# A minibinder on the surface of PqqD

The starting design was an 88-residue minibinder, largely helical with a short strand near its N-terminus, set against the bacterial pyrroloquinoline quinone biosynthesis protein PqqD. All structures and effects described here came from computational prediction and may not reflect real binding.

Target sequence: MLKSGQAFLQQRFRKDPDFVYRRIAQECLVVPIRHQVGDLNYIYVLNPVADRIWELLDGQNTVQEIRDRLLAEFKATAQEVEQDLREFLEQLVEIGGIKEA

Starting binder: GLENNLTVLGKLLGSISDDMSYEEIVEKVKEFREEQEKKGILSKEEIARQSAYVMVAAEYRFRGTPEAEEAEKEVDELEKEILELRAQ

Predicted structure:
């Protein structure tokens, strides 16, 4: 699903509408709301970086644009951000939380 | 890094099945809270947090029904409890 190199950086992803965002007691949650298939009885807690990535996954931003925003907002190297972004996007694709736009 | 960006929530959610009614879920949360208060292993805040997560799931599972409105109110009360415990 995820491409590599420059092709990865040009990909765009949108959130699946069956994964909803909820903030509770200053924690950010992503809640799957359909139980049609599999073991979707989990709630996912997002740390601050993941919360920001989730917000930026709007079908419009490229991965590169998301990376650049994270580099401007968090103290991390480009390699660290790209690696963590790839890992997080892989997780979101695996659970069905995002689709390529 | 960001390796723990997605945390799968725990044991309480694993005990809630897809075919449970709203009332059965509420009873499971009540039982969880009573058991954990007796054991004294989890903090009061953690017990309230896990209870809130289950009630959030119930809110969305039963959306469009009066039960979802009731679940939303319970989530709000649990959120107040969590915030009060943190302020102590």
């Amino acid at each position: 699903m995820l491409k590599s190199g420059q092709a990865f950086l040009q990909q765009r992803f949108r959130k699946d509408p069956d994964f909803v965002y909820r903030r509770i007691a200053q924690e950010c949650l992503v809640v799957p709301i359909r139980h049609q298939v599999g073991d979707l009885n989990y709630i996912y807690v997002l740390n601050p970086v993941a919360d920001r990535i989730w917000e930026l996954l709007d079908g419009q931003n490229t991965v590169q644009e998301i990376r650049d925003r994270l580099l401007a907002e968090f103290k991390a190297t480009a390699q660290e951000v790209e690696q963590d972004l790839r890992e997080f996007l892989e997780q979101l694709v695996e659970i069905g939380g995002i689709k390529e736009a | 890094g960001l390796e723990n960006n997605l945390t799968v929530l725990g044991k309480l959610l694993g005990s809630i099945s897809d075919d449970m009614s709203y009332e059965e879920i509420v009873e499971k949360v009540k039982e969880f809270r009573e058991e954990q208060e007796k054991k004294g292993i989890l903090s009061k805040e953690e017990i309230a947090r896990q209870s809130a997560y289950v009630m959030v799931a119930a809110e969305y599972r039963f959306r469009g029904t009066p039960e979802a409105e009731e679940a939303e109110k319970e989530v709000d009360e649990l959120e107040k409890e969590i915030l009060e415990l943190r302020a102590q």

The binder's N-terminal segment lay along the target's Tyr42–Val45 strand, with binder Leu2 reaching target Val49 and Asp84. Its third and fourth helices covered the target's hairpin from Val20 to Ile33, forming salt bridges to Arg22 and Glu27. In a loop, binder Asp18 rested against target His35.

Each design below added changes to the baseline, the best binder up to that point.

## The N-terminus and the hairpin face

Design 1 combined Leu2→Gly, Arg63→Trp and Val75→Lys, and underperformed in silico. Gly2 kept the backbone hydrogen bond to target Asp84 but lost the packing against it and Val49. Trp63 found no stable partner, and Lys75 brought positive charge near target Arg22. Lost packing or repulsion could have been responsible.

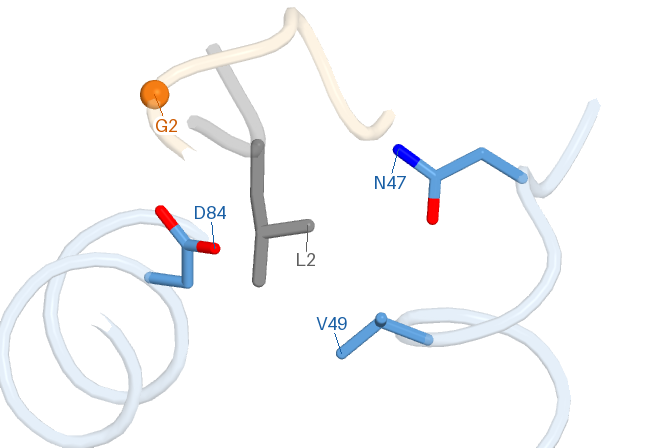
Leu2→Gly near target Asn47, Val49 and Asp84, with the old side chain gray, the new one orange and target residues blue. Throughout, dashed lines are the polar contacts of just the one model drawn; the discussion ignores those that don't recur across predictions.

Design 2, with Leu2→Arg, Glu59→Ala and Glu79→Ala, was predicted to be neutral. Arg2 left target Val49 but formed a salt bridge with Asp84. Ala59 gave up the bridge to target Arg22, while binder Glu72 gained one, and Ala79 still packed against target Ala25 without hydrogen bonding to it. Gains may have offset losses.

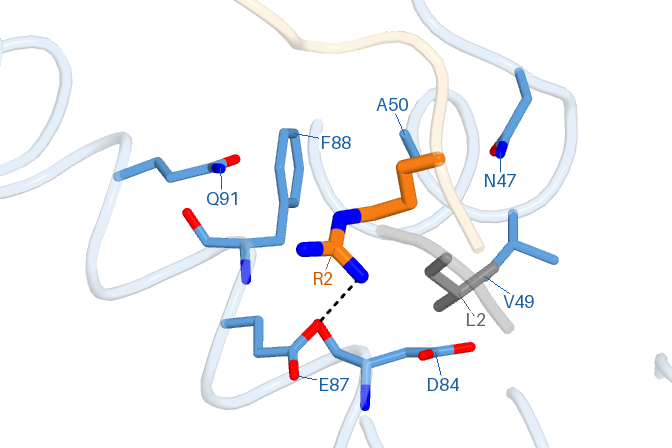
Leu2→Arg among target Val49, Asp84, Glu87 and Phe88.

Leu2→Val and Tyr60→Lys made design 3 underperform in silico. Val2 kept leucine's contacts and added target Phe88. Lys60 still lay against target Val20 and Ile33, but its charge sat close to Arg22, making repulsion a plausible cause.

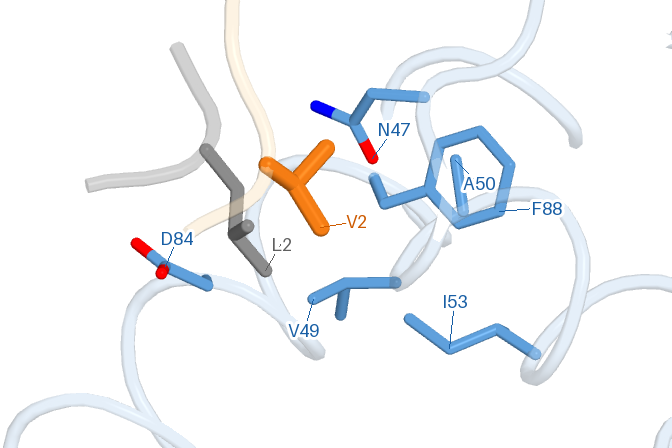
Leu2→Val beside target Val49, Asp84 and Phe88.

In design 4, Asp18→Glu and Glu79→Lys were together predicted to be deleterious. The longer Glu18 lost hold of target His35. Lys79 kept only its packing on target Ala25, and its amine could not accept a backbone hydrogen bond as glutamate had.

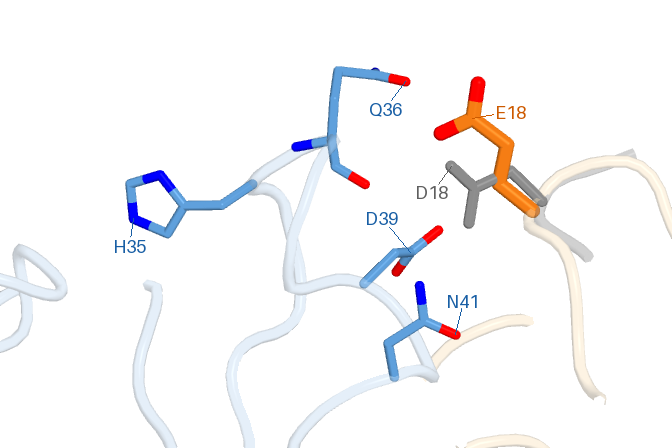
Asp18→Glu near target His35, Gln36, Asp39 and Asn41.

Design 5 introduced Ile16→Leu and Ala57→Val and outperformed the baseline in silico, replacing it. Leu16 only grazed the target, but the larger Val57 reached target Ile33. The binder shifted, and its Asp18 and Arg61 gained hydrogen bonds to the target backbone at His35 and Ile33, respectively. A closer fit along this stretch may explain the gain.

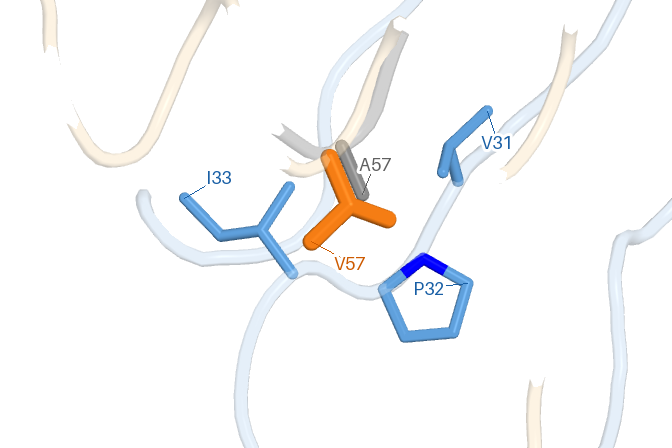
Ala57→Val by target Val31, Pro32 and Ile33, with the old binder laid onto the new pose.

## The strand edge and its neighbors

Asn5→Glu and Leu13→Glu, in design 6, had a neutral predicted effect. Position 5 lost its backbone hydrogen bond to target Val45, and position 13 lost its packing along target Leu40–Ile43. The contacts did not explain why this cost so little.

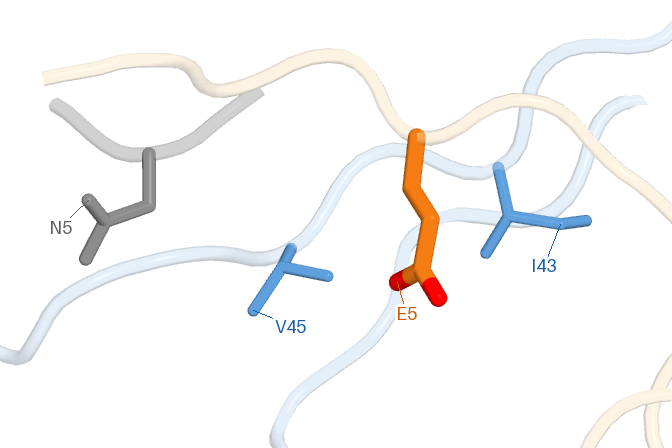
Asn5→Glu near target Ile43 and Val45, with the old binder laid onto the new pose.

Design 7 carried Leu2→Lys and Glu3→Ser and was also predicted to be neutral. Lys2 merely brushed target Asp84 and Glu87, and Ser3 lost a backbone hydrogen bond to target Asn47. As in design 2, a positive residue seemed tolerable beside this acidic patch.

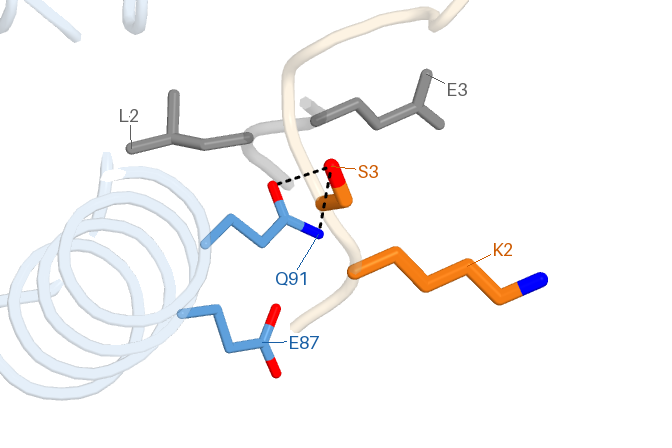
Leu2→Lys and Glu3→Ser with target Glu87 and Gln91, the old binder laid onto the new pose.

With Leu13→Glu and Tyr60→Glu, design 8 matched the baseline in silico. Glu13 again had no lasting contact. Glu60 preserved the packing on target Val20 and Ile33 and formed a salt bridge with Arg22. Set beside Lys60 in design 3, this suggested that the site accepted negative charge more readily than positive.

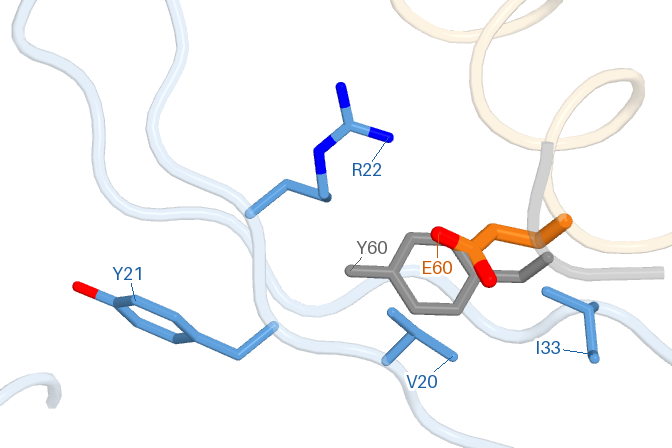
Tyr60→Glu beside target Val20, Arg22 and Ile33.

Design 9 joined Asn5→Phe, Asp18→Gln and Val56→Gln, a set predicted to be strongly deleterious. Phe5 lost the backbone bond to target Val45, and Gln18 lost both hydrogen bonds to target His35. Gln56 hydrogen bonded to target Arg22 but left Val31, while binder Val57 and Arg61 lost their contacts with target Ile33. The gains of design 5 had largely come undone, though no single change could be blamed.

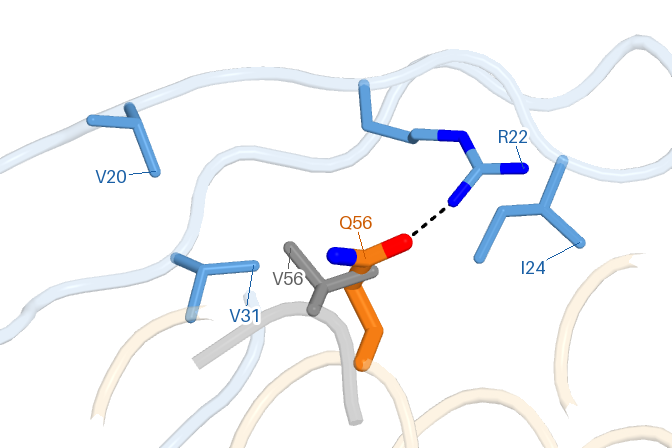
Val56→Gln among target Val20, Arg22, Ile24 and Val31.

Leu9→Gly, Gly14→Ala and Tyr53→Ile were predicted to be beneficial, making design 10 the baseline. Gly9 traded packing on target Ile43 for a backbone hydrogen bond with Asn41, and binder Thr7 paired with the Ile43 backbone. Ile53 gave up tyrosine's hydrogen bond to target Glu27 and settled against the nonpolar Leu29 and Val31. Ala14 stayed peripheral. Longer strand pairing, a better hydrophobic fit, or both may have helped.

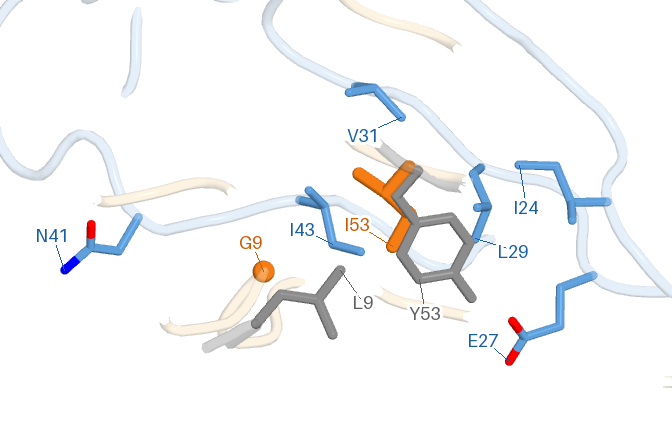
Tyr53→Ile and Leu9→Gly with target Glu27, Leu29, Val31, Asn41 and Ile43.

## The hairpin tip and flanking surfaces

Design 11, carrying Leu6→Trp, Leu13→Phe and Ala52→His, underperformed in silico. Trp6 touched the same target tyrosines, Tyr42 and Tyr44, while Phe13 spread over a patch including target Val31, Leu40 and Ile43. However, His52 left target Ile24, binder Glu79 lost target Ala25, and binder Arg49 lost its bridge to target Glu27. New salt bridges formed, but the added bulk may have unseated the helices from the hairpin tip.

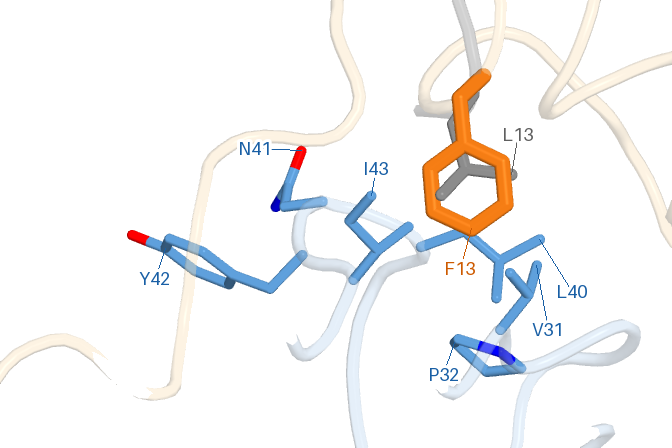
Leu13→Phe near target Val31, Pro32, Leu40, Asn41 and Ile43.

The prediction for design 12, with Leu2→Phe, Ile53→Phe and Glu59→Ile, was deleterious. Phe2 reached further, to target Leu70 and Val81, and Phe53 exchanged target Val31 for Val45. Ile59 could not form the salt bridge to target Arg22. The binder shifted, and its Thr7 paired with target Val45 instead of Ile43, so the larger rings may have pushed the strand out of register.

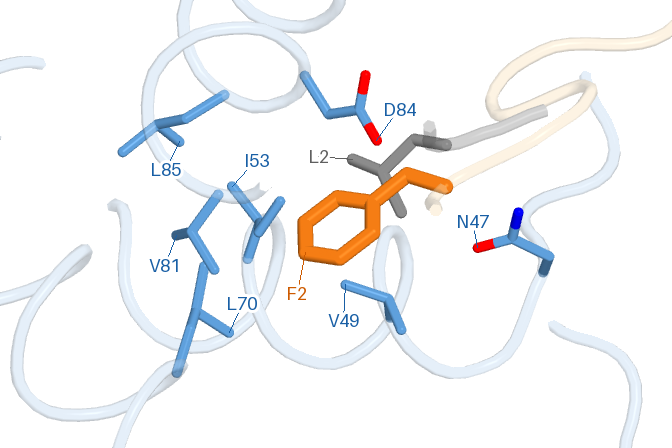
Leu2→Phe among target Val49, Leu70, Val81 and Asp84.

Design 13 brought together Leu16→Gln, Glu79→Leu and Arg86→Gln and underperformed severely in silico. No reliable binding pose emerged, so its contacts could not be read. In the baseline, Glu79 and Arg86 had both hydrogen bonded to the backbone of target Ala25, and disturbing both may have released the hairpin tip.

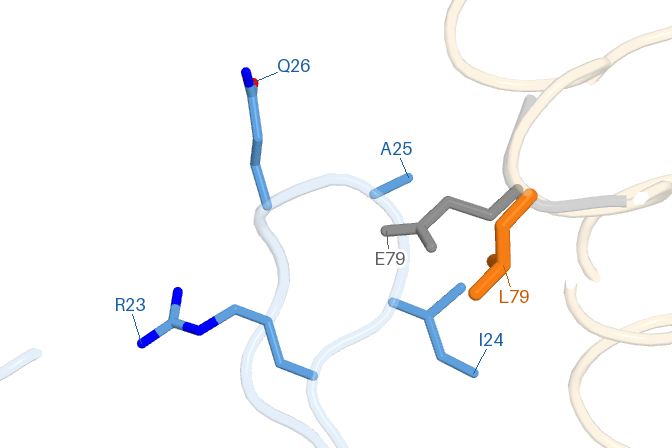
Glu79→Leu near target Arg23, Ile24, Ala25 and Gln26, with the variant laid onto the earlier pose.

## The strand pairing and the His35 loop

Design 14 paired Asn5→Phe with Thr7→Asp, was predicted to be beneficial and became the baseline. Both positions kept their backbone hydrogen bonds, to target Val45 and Ile43 respectively. The Phe5 ring now packed against target Phe88 and Gln91, and Asp7 lay against Val45. Phe5 had made no such contacts in design 9, so its value probably depended on how the surrounding strand sat.

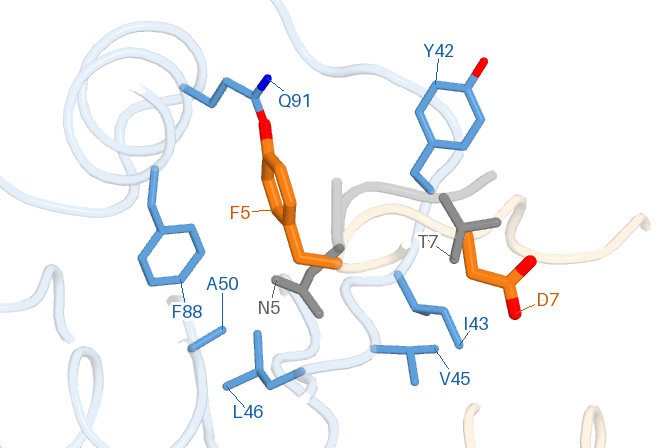
Asn5→Phe and Thr7→Asp with target Ile43, Val45, Phe88 and Gln91.

Phe5→Asn, Val57→Leu and Val75→Ile, in design 15, were predicted to be highly deleterious. Asn5 lost the contacts with target Phe88 and Gln91, and the backbone bonds to Val45 and Ile43 both disappeared. Leu57 came off target Ile33, and Ile75 only skimmed target Arg22. The strand and the helices both appeared to loosen.

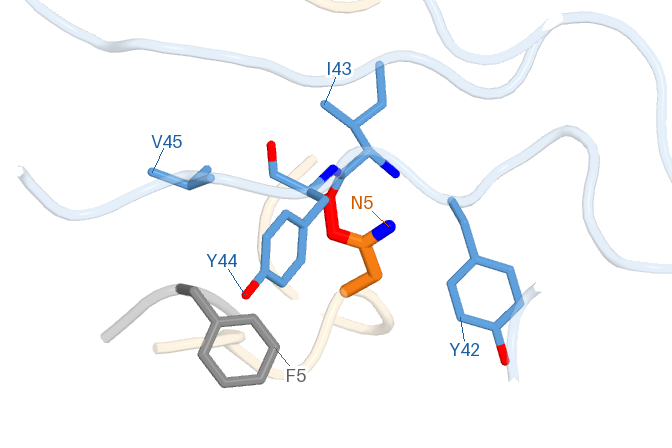
Phe5→Asn beside target Tyr42, Ile43, Tyr44 and Val45, with the old binder laid onto the new pose.

Design 16 made two conservative changes, Val8→Ile and Asp18→Glu, and underperformed in silico. Ile8 packed on target Tyr42 as valine had. Glu18 kept the bond to the backbone of target His35 but lost the other hydrogen bond and the packing there, and binder Arg61 stopped packing on target Ile33. As in designs 4 and 9, a longer side chain seemed to fit this loop less well.

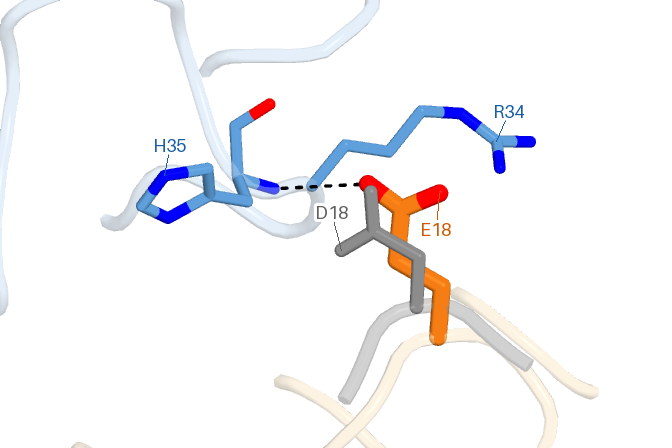
Asp18→Glu next to target Arg34 and His35.

## What the target wants from a binder

Design 14 was the best overall and far outperformed the start in silico, with a confidently predicted interface. It carried Asn5→Phe, Thr7→Asp, Leu9→Gly, Gly14→Ala, Ile16→Leu, Tyr53→Ile and Ala57→Val.

Final binder: GLENFLDVGGKLLASLSDDMSYEEIVEKVKEFREEQEKKGILSKEEIARQSAIVMVVAEYRFRGTPEAEEAEKEVDELEKEILELRAQ

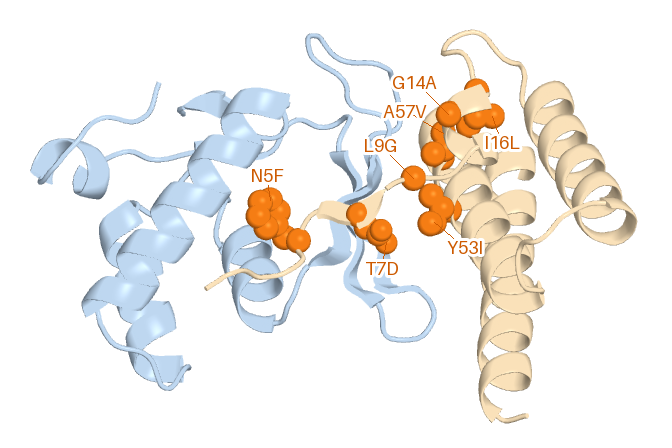
The final complex, with the target pale blue, the binder pale orange and side chains that differ from the start as orange spheres.

Because changes always came in groups, preferences at single positions remain inferences. The predictions favored a strand pairing through binder positions 5, 7 and 9 with the backbone of target Val45, Ile43 and Asn41, with glycine at 9 and an aromatic ring at 5 reaching target Phe88. On the hairpin face, they favored compact, branched hydrophobic residues: Ile53 against target Leu29 and Val31, and Val57 against target Ile33.

Around that core, they favored a short aspartate at binder position 18 for target His35, acidic residues near target Arg22, and hydrogen bonding partners such as Glu79 and Arg86 for the backbone of target Ala25. Binder position 2 tolerated leucine or a basic residue, and position 13 needed no hydrophobic contact.

The predictions argued against lysine near target Arg22, longer side chains at binder position 18, added bulk at 52, 53 or 57, and disturbing both hydrogen bonds to the hairpin tip at once.